Client: The target is an AraC family transcriptional regulator from Actinomycetota, possibly just one domain of it: MHAGVRDQFQDLIISGLLLSQRHNYSNSIGSRVEPAAPRSVRLAIQACEASPEEPITVTDMARVAGVSIRSLQDGFKKYVGMSPTEYLRDVRLNRVREDLLSERALNTSIADIAFSWGFTHLGRFAKTYHDRFGELPSETLRR

The starting design is a 63-residue minibinder: MTAEELVDEAFREIAEIYRKNGGSDIGKIKVYFHLQRTLRENPELITREHLQELVDAAREQTQ

Predicted starting complex, target first:
């Protein structure tokens, strides 16, 4: 009776493949691909936008993009104007703000929304959110 | 081979399948992060047999 473990693995992998086939279009994944940027930078941007809640490292971005970490960091500085890590944080901040303005906020705390998008330190999250949007997450929620 | 090495090998093979057959970049990205999540959360599921099934599914999807 080992079929349950194998079925769970297959379900996770197949669901990922089916989701990418059905939801690879602009509605599920932001279209923040820089047209002039090298393919490696564009792939790393797509990785951040497709799965921002994952604990994505610069190593992961480089592997997906097929380049060295240094090449990726140089490309981001030149073509995006921020580091890969800063870019991921900005994606996550925007996703939190979208949720705070949506019906999800009715049933989910600010902390749980931030954690769901990959933030791990609420004090730093709140400061970073305020620096980015000019208001605290709680102020966005009150709108 | 370690689970990490098996995952790296499988991802390289899937990326090549997608490259040759016109598979989507988003599909490749999703497969990568599913494998990394499995390695992190359920490494016991990383076996050569399971990874070969994923490779076969990727080949089938892009045909």
């Amino acid at each position: 009776m080992h079929a349950g473990v194998r079925d769970q693995f297959q379900d996770l992998i197949i669901s990922g493949l089916l989701l990418s086939q059905r939801h690879n279009y602009s509605n599920s994944i932001g279209s923040r691909v820089e047209p002039a940027a090298p393919r490696s930078v564009r792939l790393a941007i797509q990785a951040c936008e497709a799965s921002p809640e994952e604990p994505i490292t610069v190593t992961d971005m480089a592997r997906v993009a097929g380049v060295s970490i240094r090449s990726l960091q140089d490309g981001f500085k030149k073509y995006v104007g921020m580091s890969p890590t800063e870019y991921l944080r900005d994606v996550r901040l925007n996703r939190v703000r979208e949720d705070l303005l949506s019906e999800r906020a009715l049933n989910t705390s600010i902390a749980d929304i931030a954690f769901s998008w990959g933030f791990t330190h609420l004090g730093r999250f709140a400061k970073t959110y305020h620096d980015r949007f000019g208001e605290l997450p709680s102020e966005t929620l009150r709108r | 081979m370690t689970a990490e090495e098996l995952v790296d090998e499988a991802f390289r093979e899937i990326a090549e399948i997608y490259r040759k057959n016109g598979g989507s970049d988003i599909g490749k990205i999703k497969v990568y992060f599913h494998l990394q999540r499995t390695l992190r959360e359920n490494p016991e599921l990383i076996t050569r047999e399971h990874l070969q099934e994923l490779v076969d599914a990727a080949r089938e999807q892009t045909q």

Where does it sit?

Consultant: Every structure and outcome here is a computational prediction, with nothing measured. The binder's helix 2 lies across the target's Leu43, Ala47, Ile56 and Val64, a hydrophobic patch bordered by the charged Arg39, Glu54, Asp60 and Arg63. Helix 3 and the loop before it reach a second patch, the target's Val5, Phe9, Ile13 and Leu17. Each design is built on and compared with the best so far, the template.

Client: What does R37K+T38F do in helix 2?

Consultant: It ranks worse than the start and has no reliable pose. In the template, binder Arg37 forms a salt bridge with target Glu54, while binder Thr38 has no lasting contact. The shorter lysine may bridge less well, or the phenylalanine may be too bulky.

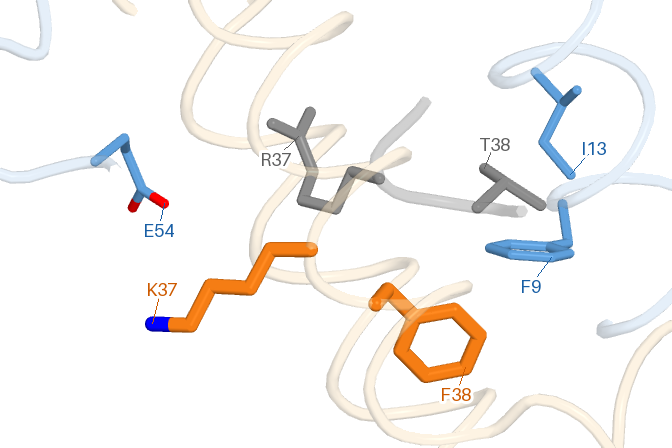
R37K+T38F near target Phe9, Ile13 and Glu54, with old side chains gray, new ones orange and target residues blue. The close-ups each come from a single predicted structure, whose polar contacts are dashed; the discussion ignores those that don't recur across predictions.

Client: And D25P+Q61E, in helices 2 and 3?

Consultant: That underperforms in silico, and its placement is uncertain. Binder Asp25 pairs with target Arg39 and rests on Leu43, and binder Gln61 hydrogen-bonds to the backbone of target Leu17. Proline lacks the charge and glutamate lacks the side-chain donor, so either could be responsible.

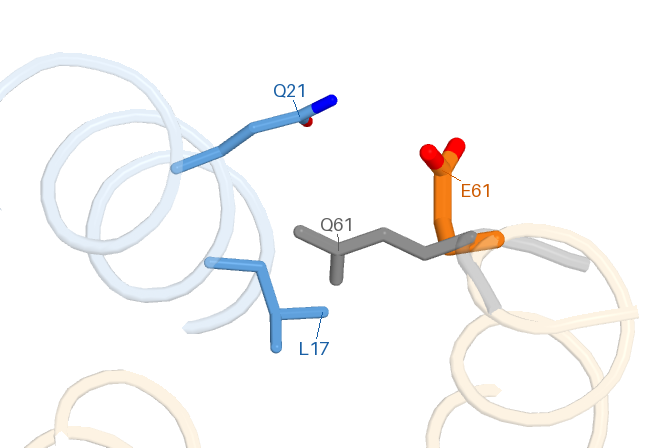
Q61E laid onto the earlier pose, beside target Leu17 and Gln21.

Client: What about L45K, in the loop before helix 3?

Consultant: It scores above the start and becomes the template. Binder Leu45 lies against target Val5 and Phe9, whereas the lysine finds no regular partner. The pose moves, separating binder Ile26 from target Gln46 and binder Leu54 from target Ile13. These losses don't explain the gain.

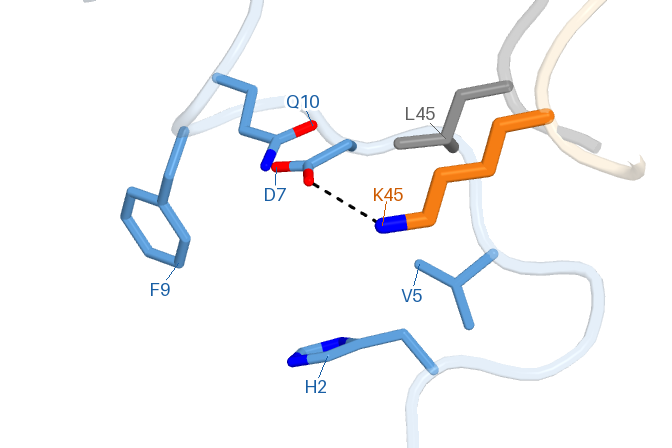
L45K with target Val5, Asp7 and Phe9.

Client: How does F33Y+Q61Y fare?

Consultant: The modelled interaction gets weaker, with no dependable pose. Binder Phe33 nestles among target Ala47, Glu54, Ile56 and Asp60, where an added hydroxyl may fit poorly. Binder Gln61 only grazes target Leu18, but a large ring there could also contribute.

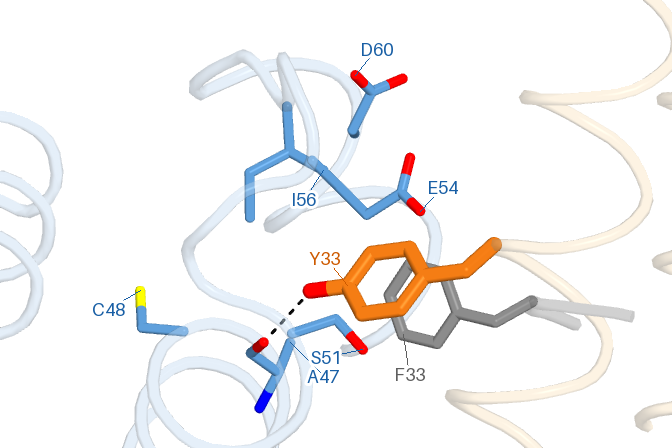
F33Y among target Ala47, Glu54, Ile56 and Asp60.

Client: And V31I+Q61E?

Consultant: This outperforms the template in silico, and both mutations carry forward. Binder Val31 has no stable contact, but the larger Ile31 reaches target Phe9 and Ile13. Binder Glu61 also lies against Phe9, replacing the glutamine's faint touch on target Leu18. As the pose adjusts, binder Ile26 meets target Gly16 and Ser20, and binder Ala58 meets target Phe9. Better coverage of that ring plausibly helps, though neither mutation can take sole credit.

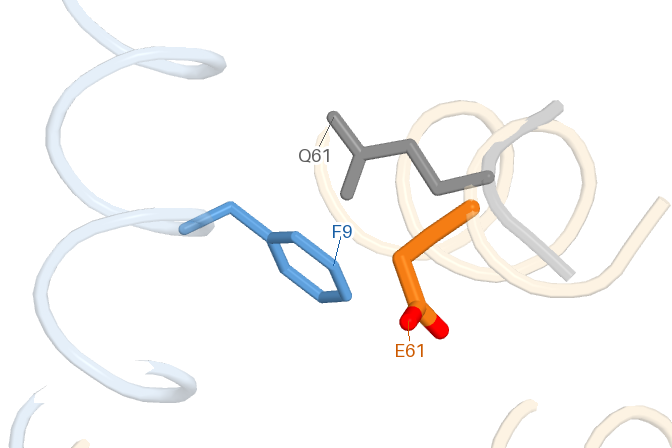
Q61E beside target Phe9, with the old binder laid onto the new pose.

Client: What comes of Q36K+L54V, in helices 2 and 3?

Consultant: It ranks about level, so the template stays. Binder Lys36 forms a salt bridge with target Asp60, which the glutamine only brushes. Binder Leu54 covers target Val5 and Phe9, while the shorter valine keeps only Phe9. Gains and losses may cancel.

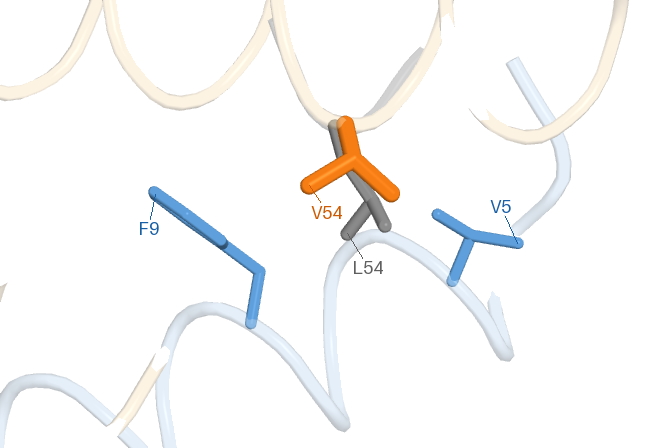
L54V with target Val5 and Phe9.

Client: What about I29L+L54A?

Consultant: It scores far below the template and cannot be placed with confidence. Binder Ile29 fits against target Gln46 and Ala47, and leucine's different branching may spoil that fit. Alanine also removes most of the side chain covering target Val5 and Phe9.

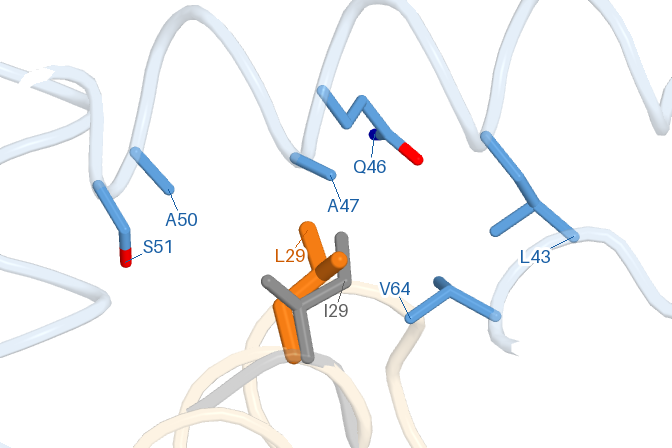
I29L laid onto the earlier pose, near target Gln46, Ala47 and Val64.

Client: And A57V alone, in helix 3?

Consultant: The modelled interaction gets much weaker. Binder Ala57 sits against target Phe9, but valine meets Gln10 instead. The binder repositions: its Tyr18 and Ser24 gain contacts around target Gly16, while its Ile26 leaves Gly16 and Ser20 and its Lys30 loses a hydrogen bond to the backbone of target Ala50. There seems to be little room beside Phe9 for a branched side chain here.

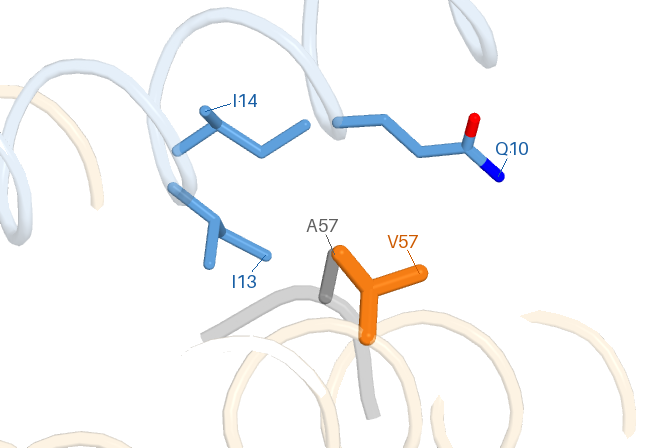
A57V near target Gln10, Ile13 and Ile14, with the old binder laid onto the new pose.

Client: How does I26K+L54M do?

Consultant: It ranks far worse. Binder Ile26 rests on target Gly16 and Ser20, whereas lysine settles on nothing. Binder Met54 keeps target Phe9 but loses Val5. The lost packing at either position probably outweighs a new contact between binder Phe33 and target Ala47.

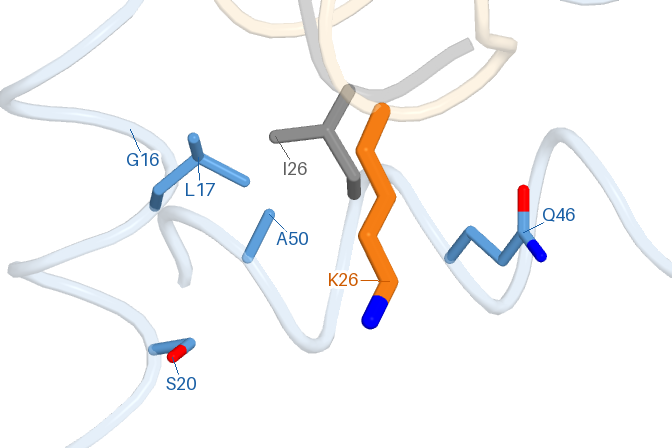
I26K with target Gly16, Ser20 and Gln46.

Client: And D25Q+R40Y, at opposite ends of helix 2?

Consultant: That underperforms heavily in silico, and no trustworthy pose emerges. Two salt bridges lose their charged partner: binder Asp25 to target Arg39, and binder Arg40 to target Glu54. They may pin the helix at both ends, though this design cannot separate their roles.

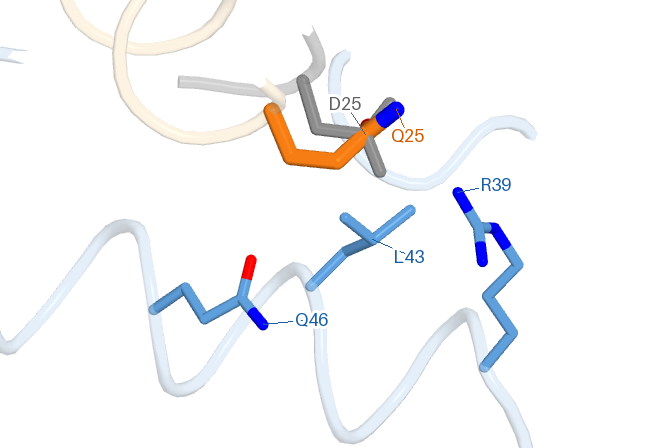
D25Q near target Arg39, Leu43 and Gln46.

Client: What does D25P do by itself?

Consultant: It scores below the template. Proline keeps the contact with target Leu43 but cannot pair with Arg39. The pose changes, pulling binder Ile26 off target Gly16 and Ser20, and binder Ile31 off target Phe9. This suggests that the aspartate's charge helps position the helix, although proline's backbone constraints may matter too.

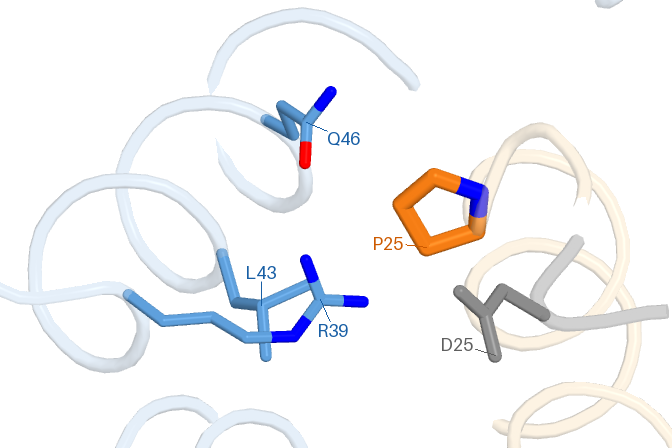
D25P with target Arg39, Leu43 and Gln46.

Client: What about D8A+K28M, in helices 1 and 2?

Consultant: The modelled interaction gets stronger, making this the template. Binder Asp8 gives up its salt bridge with target Arg63, and alanine makes no steady contact in return. Binder Lys28 hydrogen-bonds to the backbone of target Val64 but holds a positive charge near target Arg39. Methionine is neutral and lies against target Leu43. Less repulsion and added packing could explain the gain.

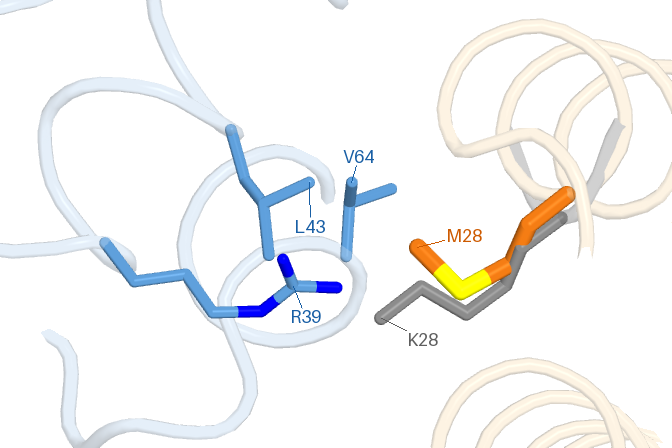
K28M among target Arg39, Leu43 and Val64.

Client: And S24P+A58V?

Consultant: It ranks worse. In the loop before helix 2, proline leans on target Leu17, which serine scarcely reaches. However, valine loses binder Ala58's contact with target Phe9, and binder Lys30 loses its packing against target Ala50 and its hydrogen bond to Ser51. Either mutation could be the cause.

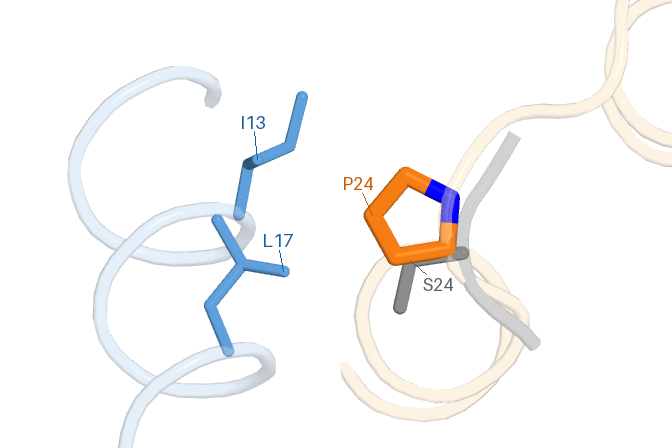
S24P beside target Ile13 and Leu17.

Client: What happens with H34G, in helix 2?

Consultant: It scores about the same and is not kept. Binder His34 touches target Leu12, which glycine hardly does. In the altered pose, binder Leu54 and Glu61 gain target Ile13 and Leu17 respectively, while the losses include binder Glu60's salt bridge with target Arg6. The histidine appears dispensable.

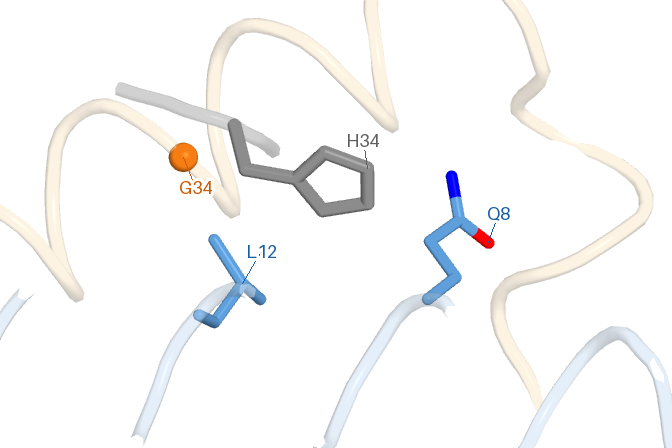
H34G with target Gln8 and Leu12.

Client: And the reversal M28K?

Consultant: It underperforms by a wide margin in silico. The packing against target Leu43 goes, and the positive charge returns beside target Arg39. Binder Ile26, Phe33 and Arg37 also lose some packing. Since binder Ala8 stays, this isolates position 28 and points to methionine as the source of the earlier gain.

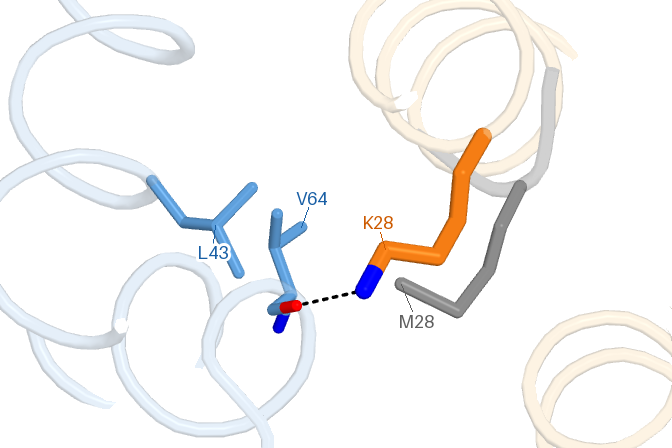
M28K near target Leu43 and Val64.

Client: How about S24Y+D25W?

Consultant: That ranks far worse, with no convincing pose. Binder Ser24 only skims target Leu17, but binder Asp25 supplies the salt bridge to target Arg39. Losing that charge, or crowding two large rings at the start of helix 2, may be the reason.

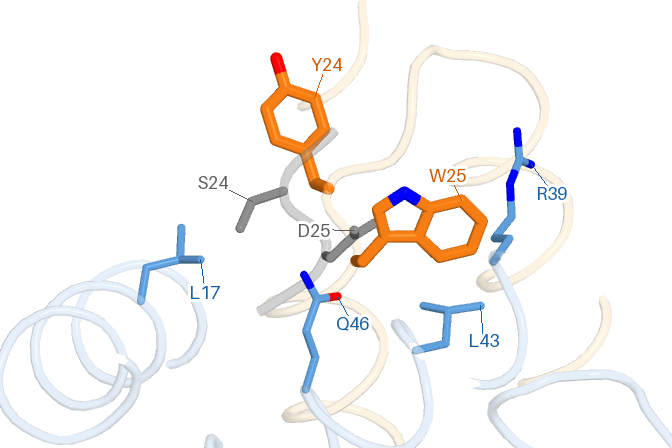
S24Y+D25W with target Leu17, Arg39, Leu43 and Gln46.

Client: Which design is best overall?

Consultant: The one carrying D8A+K28M+V31I+L45K+Q61E, which ranks far better than the start and has a confidently predicted interface: MTAEELVAEAFREIAEIYRKNGGSDIGMIKIYFHLQRTLRENPEKITREHLQELVDAAREETQ

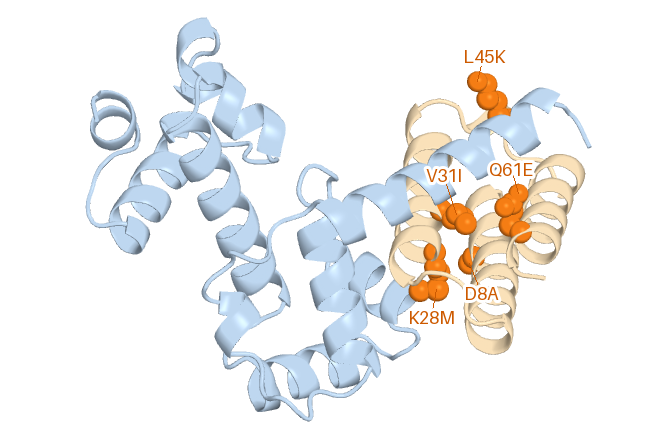
The whole final complex, with the target pale blue, the binder pale orange and side chains that differ from the start as orange spheres.

Client: So what does this target want from a binder?

Consultant: The predictions favor a helix 2 with a hydrophobic middle and complementary charges at its ends. Binder Met28, Ile29, Tyr32 and Phe33 cover target Leu43, Ala47, Ile56 and Val64, with Tyr32 hydrogen-bonding to target Asp60. Binder Asp25 pairs with target Arg39, and every design replacing it ranks lower. Binder Arg37 and Arg40 pair with target Glu54, though they are only ever changed alongside other mutations.

On the second patch, the predictions favor close packing around target Phe9, from binder Tyr18, Ile31, Glu61 and the small Ala57 and Ala58. Aliphatic side chains flank this, with binder Ile26 against target Gly16 and Ser20, and binder Leu54 against target Val5. The clearest things to avoid in the binder are a positive charge at position 28, loss of the acid at 25 and a branched side chain at 57.